The target is a Roadblock/LAMTOR2 domain-containing protein from the Terrabacteria group.

Target sequence (residues unprefixed): MELDEILSNLIENVDGAIGAAVGGLDGLLVEQFPADARVPLSSLVAENANLIRNTVNAYKTVLNLGAVGEMIVQSDKVMSYLRPITGDFFLTLVLEPKGNLGKARLMSNEAVRQLKGTLS

Starting antibody Fv (heavy chain H:, light chain L:, each numbered sequentially): VH: QVQLVQSGSELKKPGASVKVSCKASEYTFTKYSMNWVKQAPGQGFEWMGWIYSFMGQKTYAQGFTGRFVFSLDTSVSTAYLQISSLKAEDTATYYCANLGQYGPSYWGQGTTVTVSS VL: DVVMTQTPPSLPVNPGEPASISCRSSQSLIDQFGHHQLHWYLQKPGQSPQLLIYKASKRASGVPDRFSGSGSGTDFTLKISWVEAEDVGVYFCSQNLDGTVTFGGGTKLEIK

Modelled complex:
């Protein structure tokens, strides 16, 4: 299954989802859906890469509090749901502020499983 | 199972206004932009622009920046196209559509606006 | 400002024979992710358009295997391996690169 198809299935199954992207920890936007997303996915991936690197290092290495499974950033305009995929990649899912986080978490488990199979 | 149901055809005089509605049966507006497309009689399609519910974003194609207004009422899942100061050249069938950059594509059934004296 | 040139404008075909429709763009339709933002639609008589092929080569749900899309860059082809009576209508390509949309002029497919 191609990256854009995995992201499209994720979006279709999460109420309030408005965009999704796969980013590299180097800040590279690897894929997004929809292709004409009206949220700044490229900029979000760049900023989120820094957040994920710093937070994963802090919890796992500095504080010895284990692996980071997810991160959530809630603003008054969006909710960003972040998932590590591998050591090199992460998922960003953007929702409306009142989006269904429980469904986002559930469906992202499947998306990450599929993305691991597709990413090297 | 998204369906786009448009309002009925309209017969109008030059100078009048028309407001075409496009009701989505589900949740179209939060994920995808709603496009408006014009098909003049016997001719191809012209993209008029799109509207998106997130932050009220919208874009008008060149040629559609004056008399044409897109709007949304998300409480009833309905998009609107308003055309003011109608001219004979506005005679066309107007479609609302998600144009489908991936699997599903959803087009309304079309609304024919006829402008004649 | 992408111009889409579609040929032929009319395509009479005998039932059971193949058909081929060409769409050419004024610039490359490959996006930053390597996807071709070129799509094919069919408008059957009296109906609204239906998506057949998206991203140059992917069949939309419910579209028969006899429809296929190919091409890259600026040159794209829709093929029908064998034409059936239900295939009558107007076919058009579209591009959706950079958030603007333009359509090809259409190809009217008719049974001889």
């Amino acid at each position: 299954m191609e990256l854009d198809e995995i992201l499209s299935n994720l979006i279709e199954n999460v109420d309030g989802a408005i965009g999704a992207a796969v980013g590299g920890l180097d800040g590279l936007l690897v894929e997004q859906f929809p292709a004409d997303a009206r949220v700044p996915l490229s900029s979000l991936v760049a900023e989120n890469a820094n957040l994920i690197r710093n937070t994963v290092n802090a919890y796992k290495t500095v504080l010895n509090l284990g692996a980071v499974g997810e991160m959530i950033v809630q603003s008054d305009k969006v909710m960003s749901y972040l998932r590590p995929i591998t050591g090199d990649f992460f998922l960003t899912l953007v929702l409306e502020p009142k989006g269904n986080l429980g469904k986002a978490r559930l469906m992202s488990n499947e998306a990450v499983r599929q993305l691991k199979g597709t990413l090297s | 199972q998204v369906q786009l149901v448009q309002s009925g055809s309209e017969l109008k005089k030059p100078g009048a206004s028309v407001k075409v509605s496009c009701k989505a049966s589900e949740y179209t507006f939060t994920k995808y932009s709603m496009n408006w497309v014009k098909q003049a009689p016997g001719q191809g399609f012209e993209w008029m622009g799109w509207i998106y519910s997130f932050m009220g974003q919208k874009t008008y194609a060149q040629g559609f920046t004056g008399r044409f207004v897109f709007s949304l009422d998300t409480s009833v899942s309905t998009a609107y196209l308003q055309i003011s100061s109608l001219k004979a050249e506005d005679t066309a069938t107007y479609y609302c559509a998600n144009l489908g950059q991936y699997g599903p594509s959803y087009w309304g059934q079309g609304t024919t606006v006829t402008v004649s004296s | 400002d992408v111009v889409m040139t579609q040929t032929p404008p009319s395509l009479p075909v005998n039932p059971g024979e193949p058909a081929s429709i060409s769409c050419r763009s004024s610039q490359s339709l490959i996006d930053q992710f390597g996807h071709h933002q070129l799509h094919w639609y069919l408008q059957k008589p009296g109906q609204s358009p239906q998506l057949l092929i998206y991203k140059a080569s992917k069949r939309a749900s419910g579209v028969p295997d006899r429809f296929s899309g190919s091409g890259s860059g600026t040159d794209f082809t829709l093929k029908i391996s064998w034409v059936e009576a239900e295939d009558v209508g107007v076919y058009f390509c579209s591009q959706n690169l950079d958030g603007t949309v333009t359509f090809g002029g259409g190809t009217k497919l008719e049974i001889k």

All structures and outcomes here are computed rather than measured, so the effects on binding may be mistaken.

## Trial 1

Q: In CDR-H1, H:Y32 hydrogen-bonds to E12 and rests against E12 and F33. How does H:Y32D compare with the starting design?

A: It ranks about the same, so the start remains the template, the best design so far. The aspartate makes no lasting target contact, and packing is lost between H:T30 and E96 and between H:K31 and E12. The contacts do not explain why these losses are tolerated.

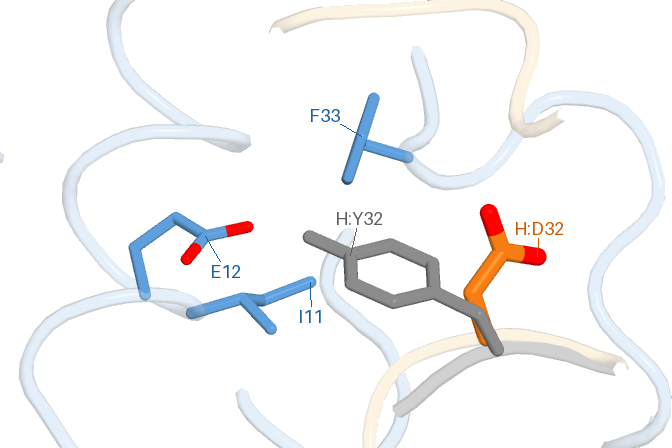
H:Y32D beside I11, E12 and F33, with the old side chain gray, the new one orange and target residues blue. These views use one predicted model apiece and draw its polar contacts as dashes; only those that persist from model to model count as bonds in the text.

## Trial 2

Q: H:F54 in CDR-H2 sits against the hydrophobic side chains of I18, V39 and V78. What does H:F54I do?

A: The variant ranks far worse and is dropped. It cannot be placed reliably on the target. Isoleucine is also hydrophobic, but its smaller, branched side chain probably cannot cover this patch as the flat ring does.

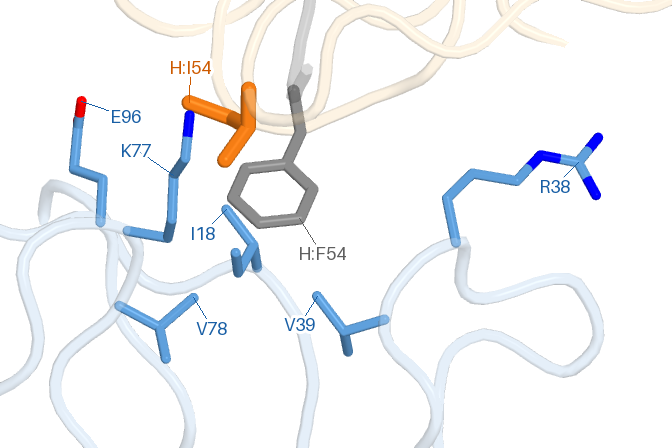
H:F54I with target residues I18, V39 and V78.

## Trial 3

Q: H:K31 in CDR-H1 hydrogen-bonds to the backbone of I11 and V14 and lies against I11 and E12. How does H:K31F fare?

A: The ranking is essentially unchanged, and the template keeps its lysine. Phenylalanine gives up the hydrogen bonds but touches I11, E12, I18 and F33, while H:T30 gains a hydrogen bond to the A17 backbone. The gains seem to offset the losses.

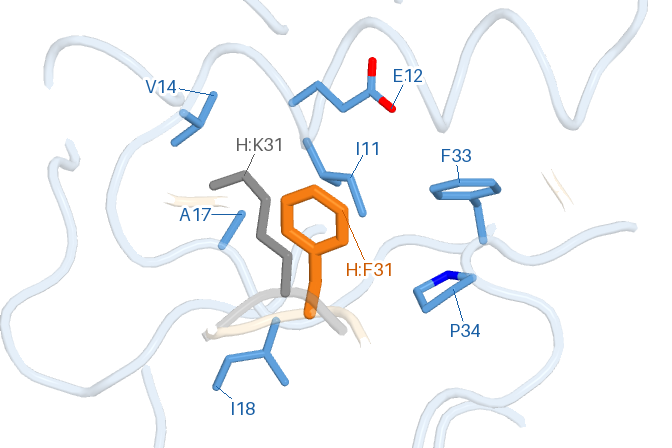
H:K31F among target residues I11, E12, V14, I18 and F33.

## Trial 4

Q: In CDR-L1, L:F33 lies along L29, V30, E31 and Q32, mostly a strand of the target. What follows from L:F33L?

A: This edit ranks worse, so L:F33 stays. With no dependable model of the complex, leucine's contacts are unknown. A broad ring may cover this stretch more fully than a branched aliphatic group.

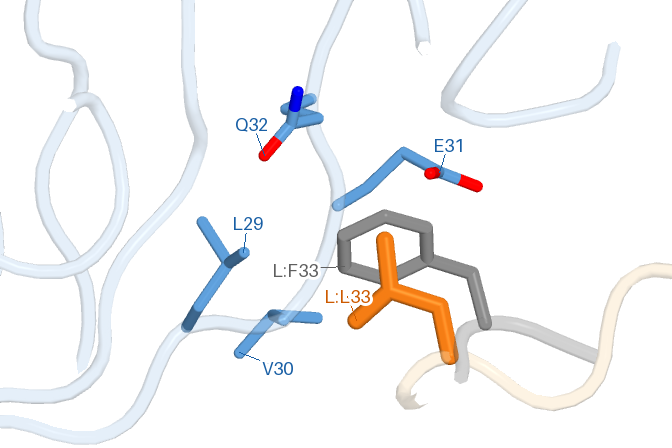
L:F33L next to target residues L29, V30, E31 and Q32.

## Trial 5

Q: H:Y32F removes the hydroxyl from the tyrosine that hydrogen-bonds to E12 and touches E12 and F33. Where does it rank?

A: It comes out about level with the template and is not adopted. The ring still meets the target's F33 but loses E12, suggesting that the hydroxyl adds little in this design.

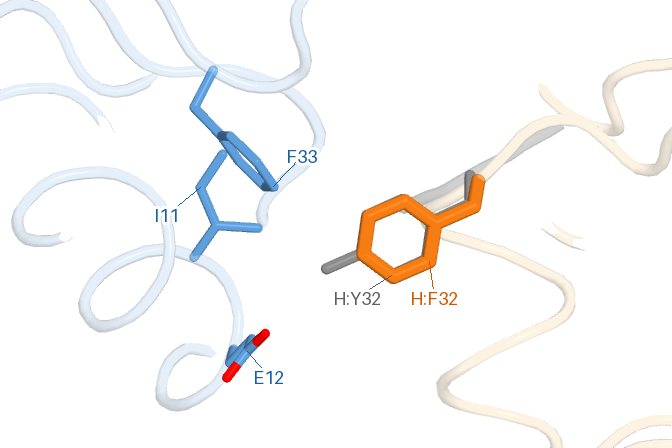
H:Y32F with target residues I11, E12 and F33.

## Trial 6

Q: L:H35 in CDR-L1 forms a hydrogen bond with E31. What is the effect of L:H35N?

A: The design ranks far lower, and histidine is retained. No trustworthy binding position emerges. Asparagine can also donate hydrogen bonds, but it may lack the reach or shape with which the imidazole ring meets E31.

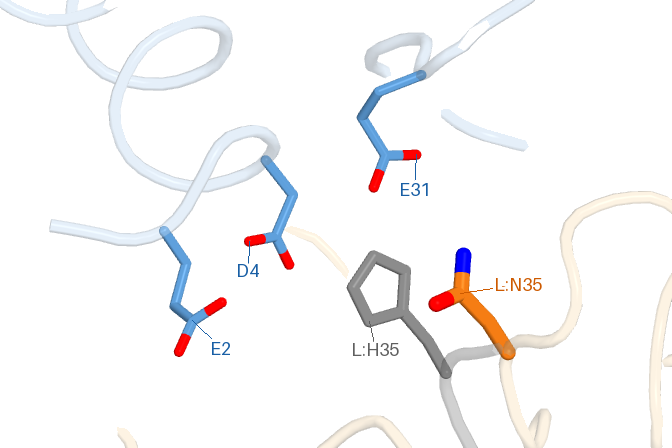
L:H35N near target residues E2, D4 and E31.

## Trial 7

Q: H:Y32E puts a glutamate where tyrosine contacts E12 and F33. How does it compare with the template?

A: It ranks lower and is set aside, with its placement on the target uncertain. Repulsion from E12 is plausible, but charge alone cannot be the reason, since aspartate is tolerated here. The longer glutamate might bring its charge closer to E12.

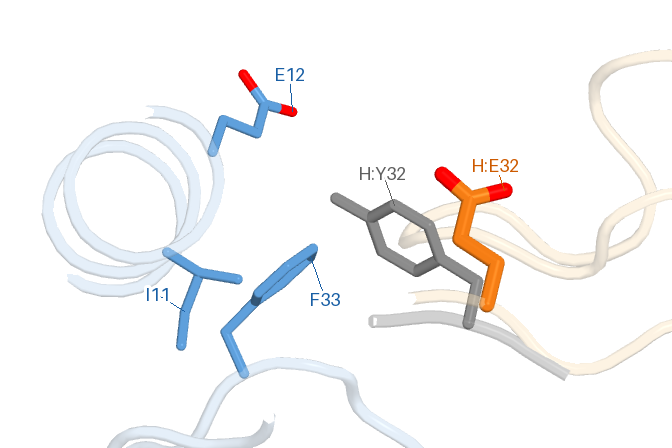
H:Y32E beside target residues I11, E12 and F33.

## Trial 8

Q: H:G103 in CDR-H3 has no consistent contact with the target. What happens with H:G103K?

A: It ranks far better and becomes the template. The lysine only grazes E5 and N9. Elsewhere, H:Y27 in CDR-H1 now rests against E12 and hydrogen-bonds to its side chain and backbone, while H:K31 loses its packing there. Positive charge probably suits this acidic helix, and replacing glycine may also stiffen the loop. The lysine's faint contacts alone do not explain so large a gain.

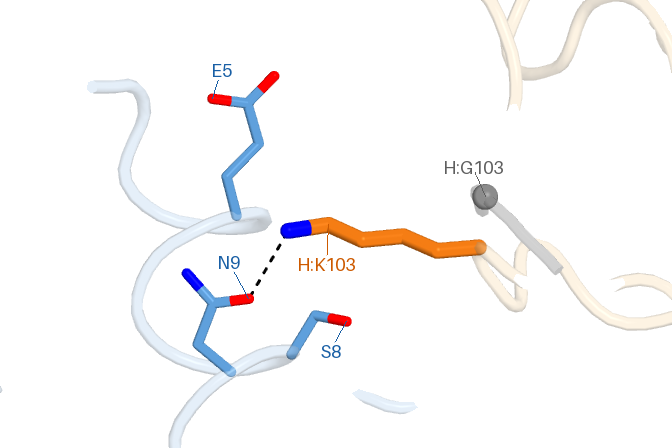
H:G103K with target residues E5, S8 and N9.

## Trial 9

Q: Also in CDR-H3, H:Q101 just brushes the target's F33. How does H:Q101R fare on the template carrying H:G103K?

A: The variant ranks higher, and the template now carries both edits. Arginine forms a salt bridge with E12, and H:Y52 gains a hydrogen bond to the I18 backbone. H:Y27 loses its hydrogen bond to the E12 side chain, and L:K58 its salt bridge with E5. The new charge pair and backbone bond appear to outweigh those losses.

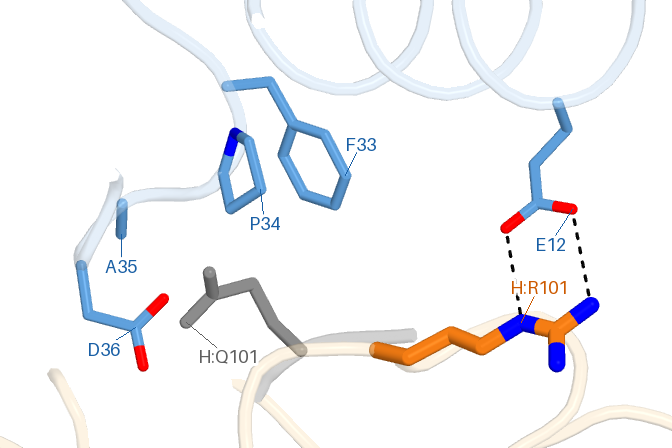
H:Q101R near target residues E12, F33, P34 and D36.

## Trial 10

Q: H:Y52 in CDR-H2 hydrogen-bonds to the I18 backbone and leans on R38. What does H:Y52M do?

A: It ranks far worse, leaving the template as it is. The complex is too uncertain to assign contacts. Methionine has neither a hydroxyl for the backbone nor an aromatic face for R38, and either loss could matter.

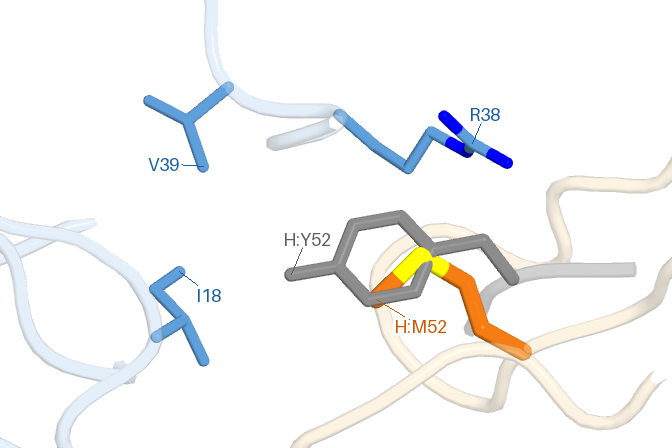
H:Y52M with target residues I18, R38 and V39.

## Trial 11

Q: In the current template, H:Y32 hydrogen-bonds to E12 and touches E12, F33 and P34. How does H:Y32F rank in this setting?

A: Here it ranks far lower, and tyrosine stays. Phenylalanine holds no stable contact with the target. H:Y27 loses its E12 backbone bond and its contact with D15, while H:K31 trades a backbone bond at A17 for one at E12.

The same edit is neutral in trial 5. With both CDR-H3 edits present, the hydroxyl may help hold CDR-H1 in place around E12. Tolerance on one template need not carry over to another.

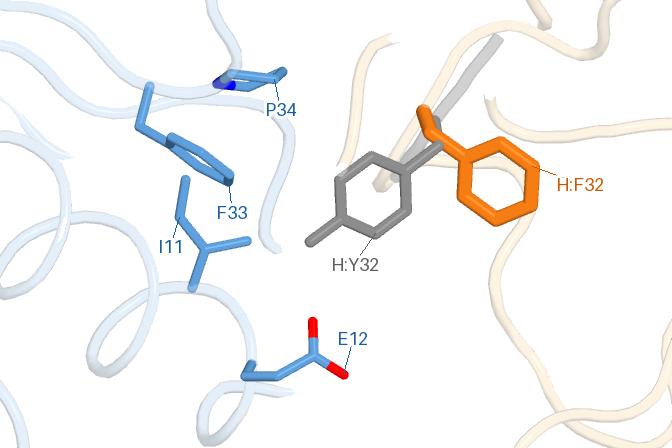
H:Y32F beside target residues I11, E12, F33 and P34.

## Trial 12

Q: H:Y102 in CDR-H3 rests on the target's F33. What comes of H:Y102L?

A: The rank hardly moves, and the edit is not carried forward. Leucine keeps the F33 contact and also meets D4, E5 and S8. L:K58 regains its salt bridge with E5, while L:H35 loses packing against E31. An aromatic ring seems unnecessary here.

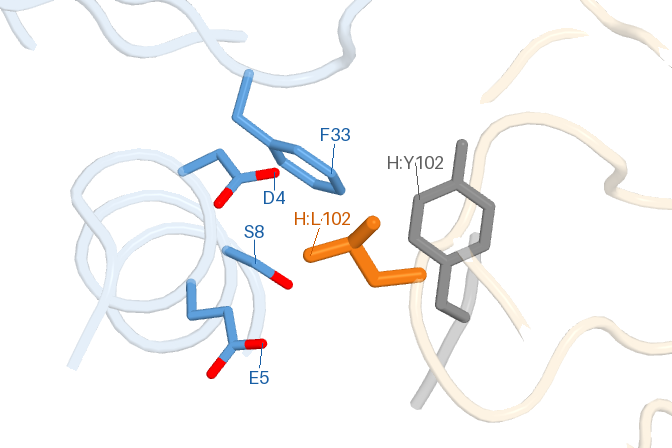
H:Y102L among target residues D4, E5, S8 and F33.

## Trial 13

Q: H:Y32M swaps the tyrosine against E12, F33 and P34 for a flexible, nonpolar side chain. Where does the variant rank?

A: It ranks far lower than the template and is discarded. Its position on the target is unresolved. Like phenylalanine, methionine cannot donate a side-chain hydrogen bond to E12, which fits the idea that this template depends on the hydroxyl.

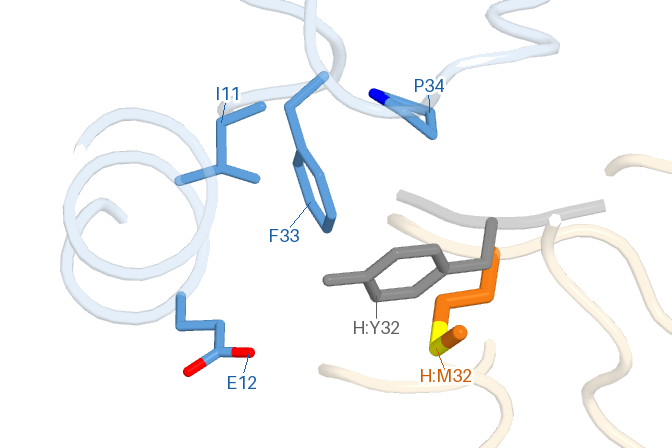
H:Y32M with target residues I11, E12, F33 and P34.

## Trial 14

Q: H:Y52G removes the side chain at a position contacting R38 and the I18 backbone. What is the outcome?

A: The design ranks far worse, so H:Y52 is kept. No reliable arrangement of the complex is found. Glycine may loosen the loop, but methionine also ranks far worse, so losing tyrosine's contacts is the simpler explanation.

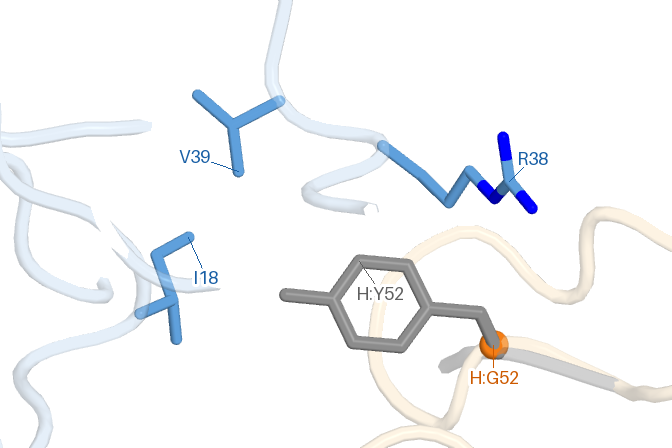
H:Y52G laid onto the template's pose, with target residues I18, R38 and V39.

## Trial 15

Q: H:F54 now nestles against I18, V39, P40 and V78. How does H:F54L compare?

A: Leucine ranks far lower, and the template is unchanged. The variant has no well-defined placement on the target. Together with the isoleucine result, this suggests that the patch needs the ring's size and shape as well as hydrophobicity.

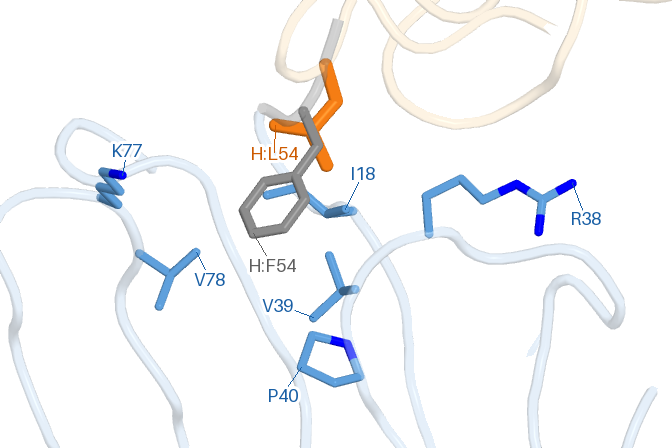
H:F54L near target residues I18, V39, P40 and V78.

## The best design

The best design carries H:Q101R/H:G103K and ranks far better than the start. Its interface is confidently modelled, with salt bridges from H:R101 to E12 and from H:K103 to E5.

Final sequence: VH: QVQLVQSGSELKKPGASVKVSCKASEYTFTKYSMNWVKQAPGQGFEWMGWIYSFMGQKTYAQGFTGRFVFSLDTSVSTAYLQISSLKAEDTATYYCANLGRYKPSYWGQGTTVTVSS VL: DVVMTQTPPSLPVNPGEPASISCRSSQSLIDQFGHHQLHWYLQKPGQSPQLLIYKASKRASGVPDRFSGSGSGTDFTLKISWVEAEDVGVYFCSQNLDGTVTFGGGTKLEIK

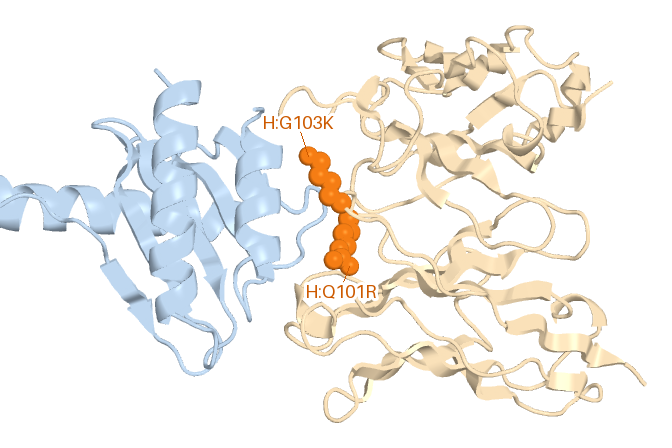
The whole final complex, with the target pale blue, the binder pale orange and the side chains of H:Q101R/H:G103K as orange spheres.

## What the target wants

The predictions favor long, positively charged side chains at H:101 and H:103, facing the helical glutamates E12 and E5. L:K55 and L:K58 in CDR-L2 extend this charge matching to the acidic N-terminal region, though neither is tested by an edit.

They also favor keeping particular rings: H:F54 on the hydrophobic patch around I18 and V78, H:Y52 between the I18 backbone and R38, L:F33 along L29 to Q32, and L:H35 at E31. Once both CDR-H3 edits are present, H:32 appears to need tyrosine with its hydroxyl at E12. There is more freedom at H:102, which accepts leucine, and at H:31, which accepts phenylalanine in the starting design.

The changes to avoid are branched aliphatic residues at H:54, leucine at L:33, asparagine at L:35, glutamate at H:32, and loss of the tyrosine at H:32 or H:52 in the best design.